The target was an N-acetyltransferase domain-containing protein from Actinomycetes.

Target sequence: MLIREATTADWPGIWAVLEPIIRAGETYTFPRDAHQDTIRTAWMPADAAVSENDAATPARPTRTFVVTEETGGTSAPMIVASAQLHPNFPGAGSHIANASFAVHPDHEGKGYGRLLAHHVLNAAFADDYAAMVFNAVVESNTGAVYLWESLGFGIMTTIPGAFLHPVLGPVGLHTMYKALHA

Starting binder sequence: SNREFFLDIDADKEFKKAIKLAREGVEEGTDDDDDIVAHYLDGDDDDEDIVDEVRKFARALKKMLKKGASDFELLEEAFKFQHRVLKILKR

Computed backbone of the complex, before any changes:
Amino acid sequence: MLIREATTADWPGIWAVLEPIIRAGETYTFPRDAHQDTIRTAWMPADAAVSENDAATPARPTRTFVVTEETGGTSAPMIVASAQLHPNFPGAGSHIANASFAVHPDHEGKGYGRLLAHHVLNAAFADDYAAMVFNAVVESNTGAVYLWESLGFGIMTTIPGAFLHPVLGPVGLHTMYKALHA
Amino acid sequence: SNREFFLDIDADKEFKKAIKLAREGVEEGTDDDDDIVAHYLDGDDDDEDIVDEVRKFARALKKMLKKGASDFELLEEAFKFQHRVLKILKR
């Protein structure tokens, strides 16, 4: 197992992780039928440094990570999970991190999400983010809620009925928060 | 260099090396944080608080290995160690 920064060449493997999750429509707010190129742009945007030559606030580019496992033989390592780390808002809100995490459904329950979360939290601390926020954790995703609470996130609020689950109907969305320097 | 090391790297490769050194030390029964300390630290220039954290990490790894900890548990401890070092570096 290896956790590293993603490269452009990783996109087919990252899409293999993301597509089944997005198509299921149970945990992400992307449209279930979203085109691959739309997701690629959101998940791996062009690394454009925000030039604020007159401002004291440094740019924080989006960082994308992968977890790889060896497949044996001569095949390239398989991507089993991916995460994205970026400013929650631009400008005055850019000191708060946001992140998104995906573990391939066939590799759930093996600890990849927890290790990747630790790596991303340390990266956010190293990048001088003051806190991390998740804007939309689906309340029926009890595994993710449990994981985030175990890592010191708290539920700040729940917007009732704000997510249309394909089986359960309307369910809540949690806003979750962790101070990184507390 | 060691300060930049903790700020900018794919830390799990370095943690796997530290875990390997700790396994070798447990198998040999050696007194036994020196190999891991040398892996992370270059000598005279190192911050005493970082040296203390590296030594604590080395001892924790060996204690966990003697208790049969999994690779997952060892890597999780390594990421917690990284966080503690980052806190020192950013004070």
């Amino acid at each position: 197992m290896l956790i590293r920064e993603a490269t452009t060449a990783d996109w087919p493997g990252i899409w293999a992780v993301l597509e089944p999750i997005i198509r299921a429509g149970e945990t992400y707010t992307f449209p279930r039928d979203a085109h691959q190129d739309t997701i690629r742009t959101a998940w791996m945007p062009a690394d454009a440094a925000v030039s604020e030559n007159d401002a004291a606030t440094p740019a924080r580019p989006t960082r994308t990570f992968v977890v790889t496992e060896e497949t044996g033989g001569t095949s390239a390592p398989m991507i089993v999970a991916s995460a994205q780390l970026h400013p929650n808002f631009p400008g005055a809100g850019s000191h708060i991190a946001n992140a998104s995490f995906a573990v391939h459904p066939d590799h759930e329950g093996k600890g990849y999400g927890r290790l990747l979360a630790h790596h991303v939290l340390n990266a956010a601390f190293a990048d001088d983010y003051a806190a991390m926020v998740f804007n939309a954790v689906v309340e029926s995703n009890t595994g993710a809620v449990y994981l985030w609470e175990s890592l010191g996130f708290g539920i700040m609020t729940t917007i009732p009925g704000a997510f249309l689950h394909p089986v359960l109907g309307p369910v809540g969305l949690h806003t979750m928060y962790k101070a990184l320097h507390a | 260099s060691n300060r930049e090391f903790f700020l900018d790297i794919d830390a799990d490769k370095e943690f796997k090396k530290a875990i390997k050194l700790a396994r070798e030390g447990v198998e040999e029964g050696t007194d036994d944080d020196d190999d891991i300390v040398a892996h992370y630290l270059d000598g005279d220039d190192d911050d005493e608080d970082i040296v203390d954290e590296v030594r604590k990490f080395a001892r924790a790894l060996k204690k966990m290995l003697k208790k049969g900890a999994s690779d997952f548990e060892l890597l999780e401890e390594a990421f917690k160690f990284q966080h503690r070092v980052l806190k020192i570096l950013k004070r």

All structures and outcomes described here were computed, and none was measured experimentally.

## Variant 1: Phe72Tyr and Glu76Leu

Judged against the starting binder, which served as the first template, the Phe72Tyr and Glu76Leu variant had a looser predicted hold. Tyr72 kept the contacts with the target's Gly111 and Leu115, but Leu76 gave up a salt bridge to target Arg114 and a hydrogen bond to target His118. Those lost bonds were the likelier cause, although the edits were not separated.

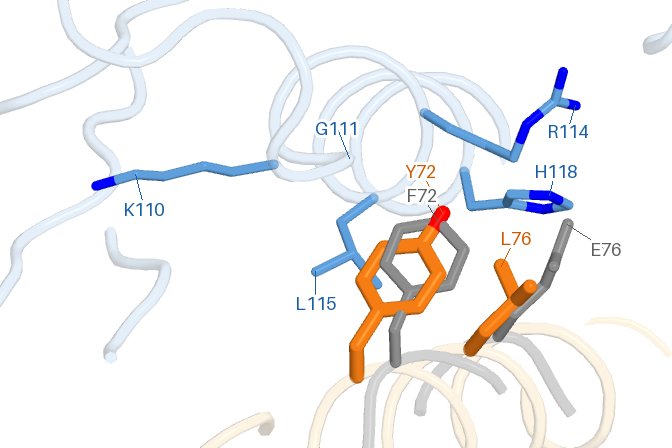
Phe72Tyr and Glu76Leu near target Gly111, Arg114, Leu115 and His118, with old side chains gray, new ones orange and target residues blue. Only one of the repeated predictions is pictured each time, with dashes for its possible hydrogen bonds; a bond that most other predictions lack is treated as absent in the text.

## Variant 2: Phe79Tyr

In the presence of Phe79Tyr, modelled binding appeared enhanced. The ring lost contact with the target's Ile3 but still lay against its Leu115, His118 and His119. A new hydrogen bond to His119, made possible by the hydroxyl, probably explained the gain. This variant became the template.

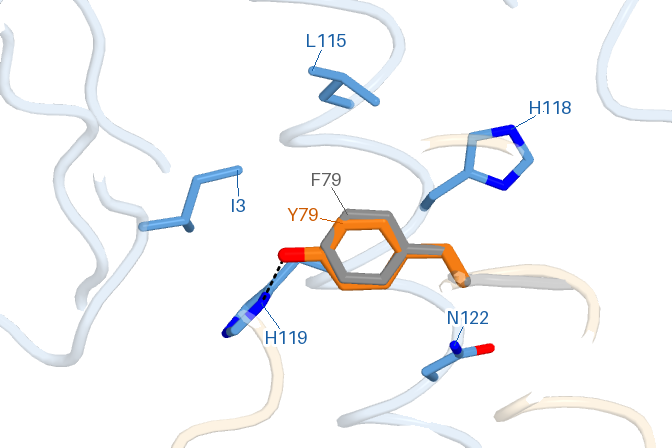
Phe79Tyr among target Ile3, Leu115, His118 and His119.

## Variant 3: Glu76Gln and His83Val

When Glu76Gln and His83Val were applied, predicted binding fell sharply. The variant could not be placed reliably on the target, leaving its contacts unknown. The edits removed both the charge that had paired with target Arg114 and a ring that had rested on target Phe125, and either could have mattered.

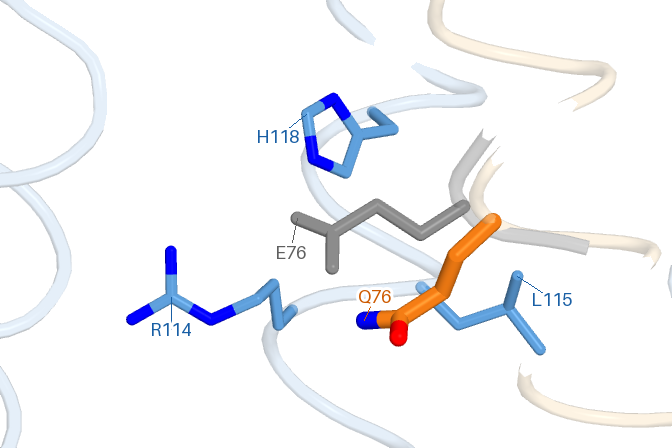
Glu76Gln beside target Arg114, Leu115 and His118.

## Variant 4: Phe72Glu and Tyr79Phe

Compared with the template, the Phe72Glu and Tyr79Phe variant was predicted to hold more loosely. Phe72 had touched the target's Met1, Lys110, Gly111, Tyr112 and Leu115, of which glutamate reached only Leu115. Phe79 lacked the hydrogen bond to target His119. Because that reversal undid an earlier gain, any separate cost of Glu72 was uncertain.

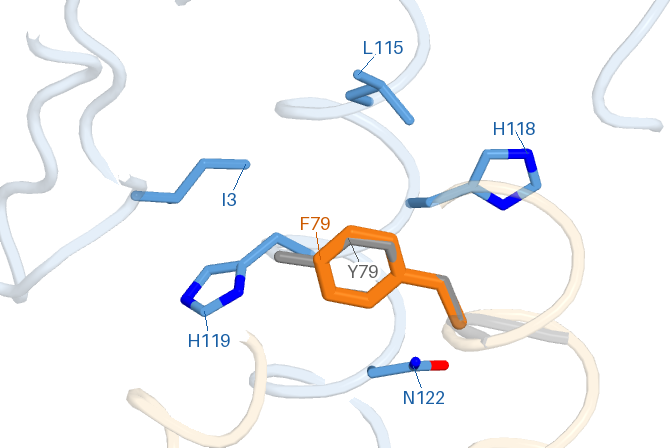
Tyr79Phe among target Ile3, Leu115, His118 and His119.

## Variant 5: Leu86Lys

With Leu86Lys, computed binding appeared greatly diminished. Leucine had nestled against the target's Asn122 and Phe125. Lysine still touched the latter and hydrogen-bonded to the backbone of the former, but this apparently could not repay the cost of putting a charge in a largely nonpolar contact.

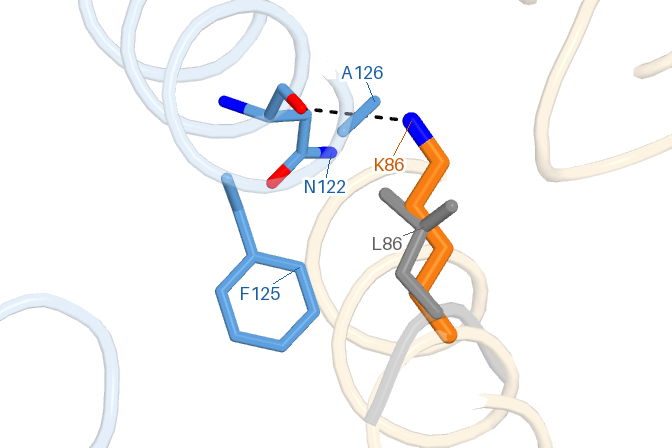
Leu86Lys beside target Asn122, Phe125 and Ala126.

## Variant 6: Phe72Met

When Phe72Met was introduced, predicted binding stayed about level. Methionine retained contact with the target's Met1, Gly111, Tyr112 and Leu115, losing only Lys110. A flexible hydrophobic chain thus seemed able to stand in for the ring, though the edit was not kept.

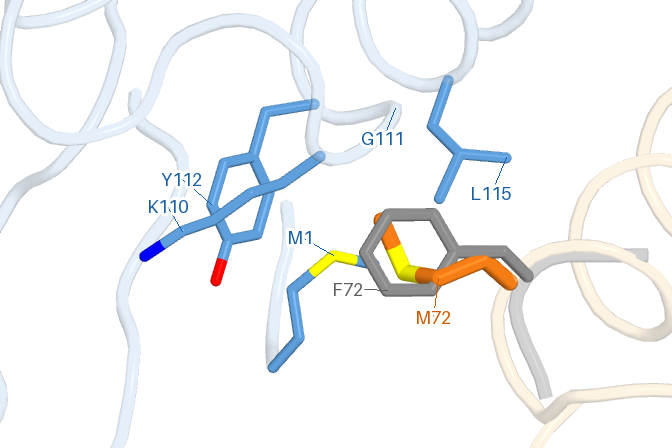
Phe72Met among target Met1, Lys110, Gly111, Tyr112 and Leu115.

## Variant 7: Glu76Asp and Lys87Arg

The Glu76Asp and Lys87Arg variant had a looser modelled hold than the template. Asp76 preserved the bonds to target Arg114 and His118, and Arg87 still met target Phe125, so these contacts did not explain the loss. The binder's Lys80 now lay near target Arg114, where repulsion may have contributed.

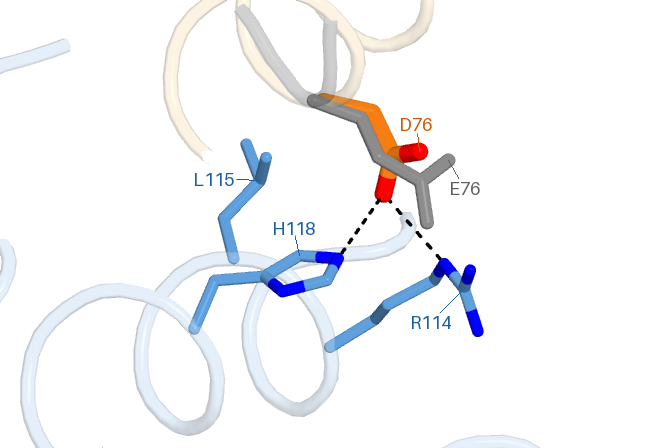
Glu76Asp beside target Arg114, Leu115 and His118.

## Variant 8: Gln82His

In the presence of Gln82His, predicted binding appeared essentially unaffected. Glutamine had hydrogen-bonded to the target's Asn122, whereas histidine only grazed it, suggesting that this bond contributed little. The template kept Gln82.

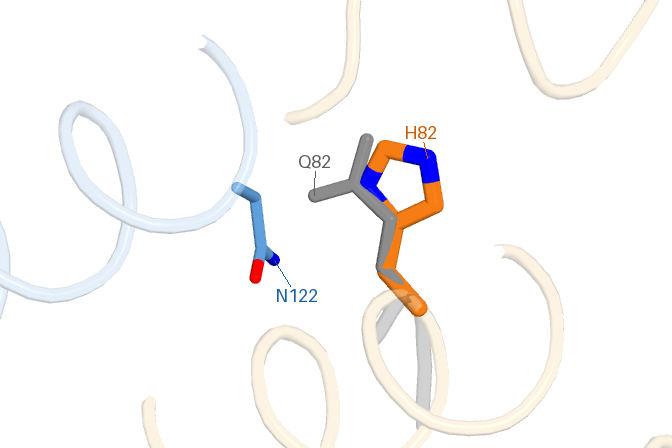
Gln82His beside target Asn122.

## Variant 9: Asp10Trp

When Asp10Trp was applied, computed binding stayed roughly flat. Aspartate had no persistent target contact in the template, while tryptophan reached the target's Asn122, Ala123 and Ala126. The added contact brought no evident benefit, and the edit was dropped.

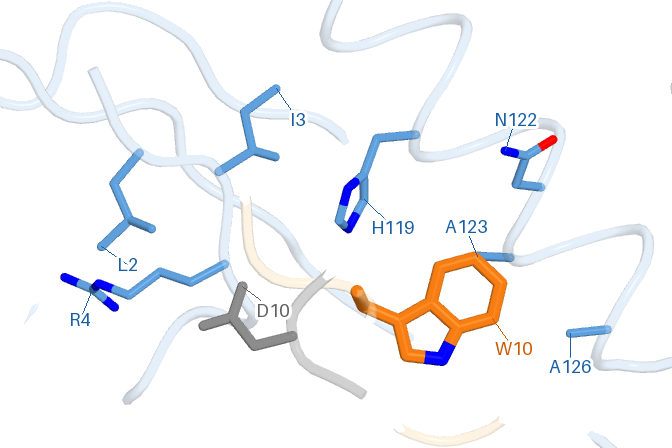
Asp10Trp with target Arg4, Asn122, Ala123 and Ala126.

## Variant 10: Glu76Trp and Lys87Phe

Judged against the template, the Glu76Trp and Lys87Phe variant had a far looser predicted hold. Trp76 lay across the target's Arg114, Leu115 and His118 without glutamate's salt bridge or hydrogen bond, while Phe87 maintained contact with target Phe125. Bulk at position 76 seemed a poor substitute for charge pairing, although Phe87 may have shared the blame.

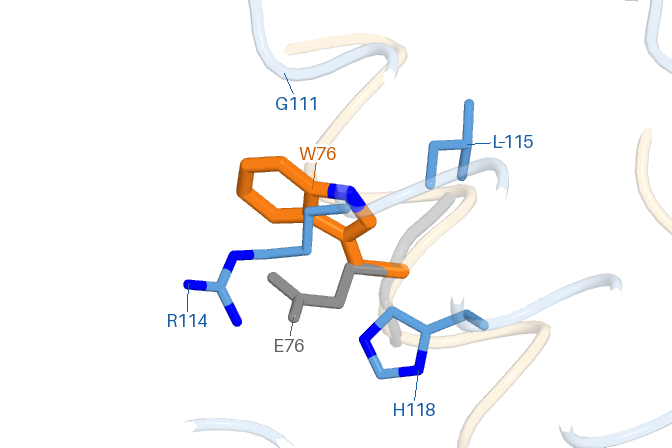
Glu76Trp beside target Arg114, Leu115 and His118.

## Variant 11: Tyr79Asn and Lys90Phe

With Tyr79Asn and Lys90Phe, modelled binding appeared severely diminished, and no dependable bound arrangement emerged. Asn79 lacked the ring that had met target His118 and His119, and Phe90 could not reproduce lysine's salt bridge to target Asp128. Either loss might have been responsible.

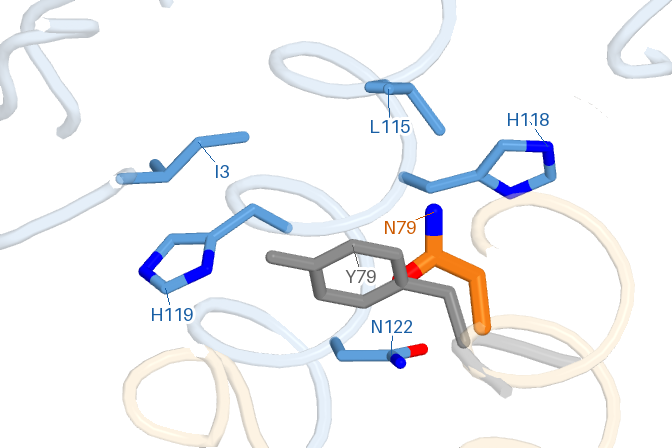
Tyr79Asn, overlaid on the template's pose, near target His118 and His119.

## Variant 12: Asp12Ala and Tyr79Thr

When Asp12Ala and Tyr79Thr were combined, predicted binding dropped steeply, and the binder's placement became uncertain. In the template, Asp12 had touched the target's Leu2. Threonine was probably too short to fill the space left by Tyr79, but its effect was not isolated.

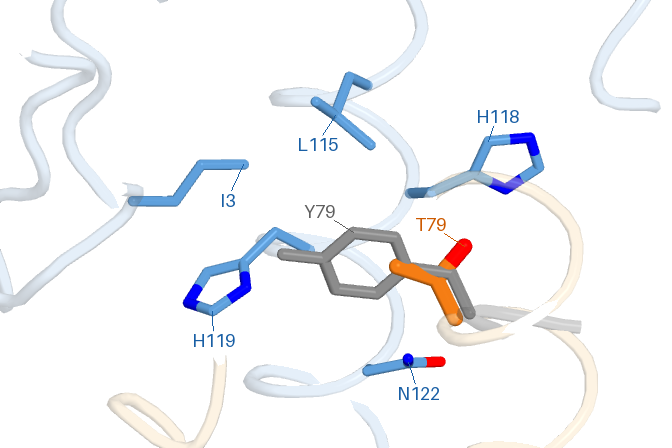
Tyr79Thr near target Leu115, His118 and His119.

## Variant 13: Tyr79Gln

Relative to the template, the Tyr79Gln variant had a looser computed hold. Glutamine touched the target's Leu115 and His118 and hydrogen-bonded to the Leu115 backbone, but no longer engaged target His119. A hydrogen bond elsewhere apparently could not replace tyrosine's ring and hydroxyl.

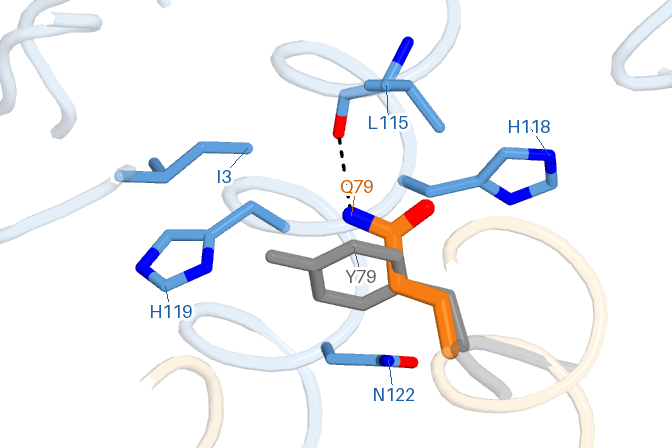
Tyr79Gln near target Leu115, His118 and His119.

## Variant 14: Ile9Ser and Leu75Arg

In the presence of Ile9Ser and Leu75Arg, predicted binding appeared enhanced. Ser9, in a binder loop, touched the target's Glu5, whereas isoleucine had made no lasting contact. Arg75, on the main binding helix, leaned on target Leu115 as leucine had. Some contacts disappeared, including that of binder Tyr79 with Leu115, so the gain had no clear explanation. Both edits entered the template.

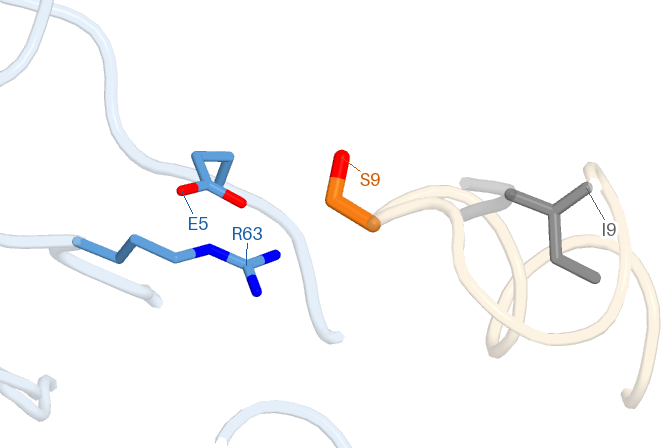
Ile9Ser near target Glu5 and Arg63, with the old binder overlaid on the new pose.

## Variant 15: Asp34Ser and Lys87Leu

When Asp34Ser and Lys87Leu were applied, modelled binding stayed about the same. Neither residue at position 34 steadily touched the target, and Leu87 met target Phe125 as lysine had. That contact seemed to need a hydrocarbon chain more than a charge. Neither edit was retained.

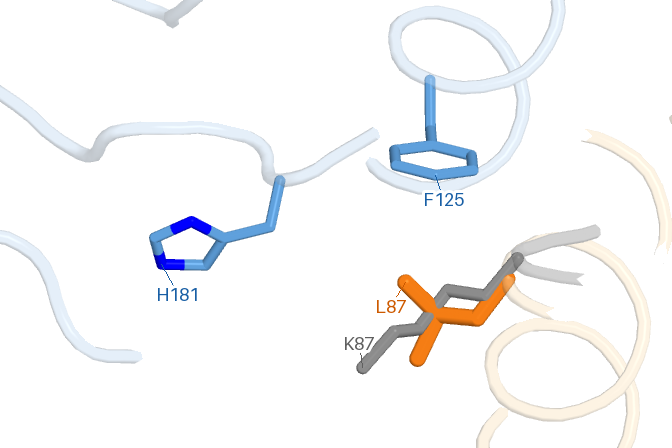
Lys87Leu beside target Phe125 and His181.

## Variant 16: His83Tyr

The His83Tyr variant's predicted hold was neither clearly firmer nor looser than the template's. Tyrosine preserved the contact with target Phe125 and added a hydrogen bond to the backbone of target Leu180, which perhaps merely replaced one with water. His83 remained in the template.

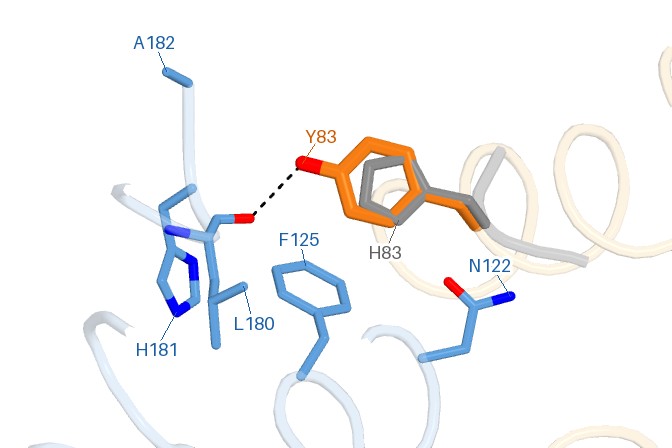
His83Tyr beside target Phe125 and Leu180.

## Variant 17: Tyr79Arg

With Tyr79Arg, computed binding appeared greatly diminished, and no trustworthy complex was obtained. A flexible, positively charged chain was presumably ill suited to the site where tyrosine's ring had rested against the target's His118 and His119.

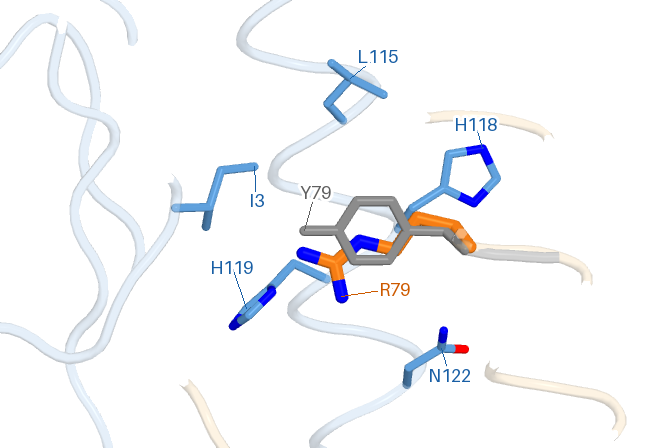
Tyr79Arg, overlaid on the template's pose, near target His118 and His119.

## Variant 18: Leu65Val and Arg75Leu

When Leu65Val and Arg75Leu were introduced, predicted binding went down. Position 65 made no consistent target contact, and both residues at position 75 touched target Leu115, so the contacts left the decline unexplained. Since Ser9 was still present, the result hinted that Arg75 was useful, although Val65 could instead have disturbed the binder's own packing.

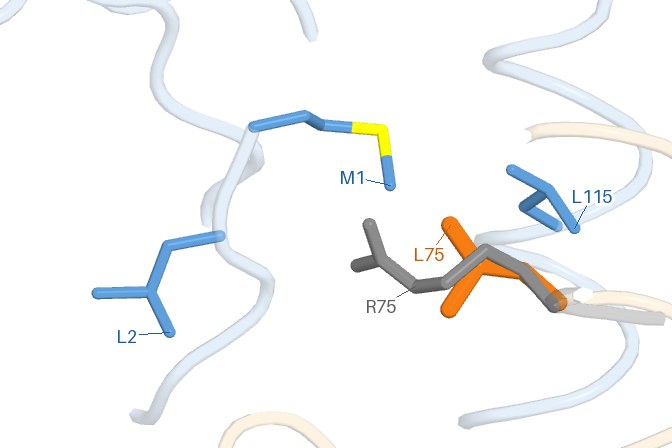
Arg75Leu near target Met1, Leu2 and Leu115.

## The resulting design

Variant 14 was the best overall. It carried Ile9Ser, Leu75Arg and Phe79Tyr, and was predicted to bind far better than the starting design.

Final binder sequence: SNREFFLDSDADKEFKKAIKLAREGVEEGTDDDDDIVAHYLDGDDDDEDIVDEVRKFARALKKMLKKGASDFELREEAYKFQHRVLKILKR

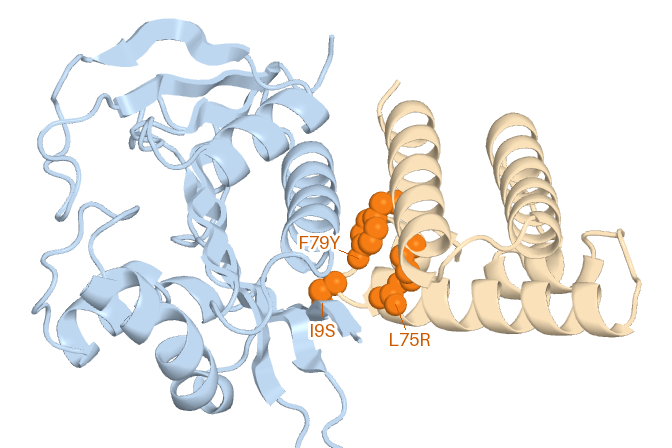
The final complex, with the target pale blue, the binder pale orange and side chains that differ from the start as orange spheres.

The predictions favored a binder helix laid along the target helix that runs through Arg114 to Ala126. At its center, position 79 did best as tyrosine, with a ring against target His118 and His119 and a hydrogen bond to the latter. Position 86 favored nonpolar leucine over lysine beside target Phe125. Glutamate appeared preferable at position 76, facing target Arg114 and His118, although it was only ever replaced alongside another edit.

Around these, position 72 accepted either phenylalanine or methionine, and Ser9 and Arg75 were favored as a pair. Binder Lys90 paired with target Asp128, while binder Asp12 and Lys16 bonded to the backbone of target Ile3 and Met1, though none was tested alone. Positions 10, 82, 83 and 87 tolerated some change without gain. The predictions argued against losing the ring at position 79, placing a positive charge at 86 or replacing the glutamate at 76, even when the substitute made new contacts of its own.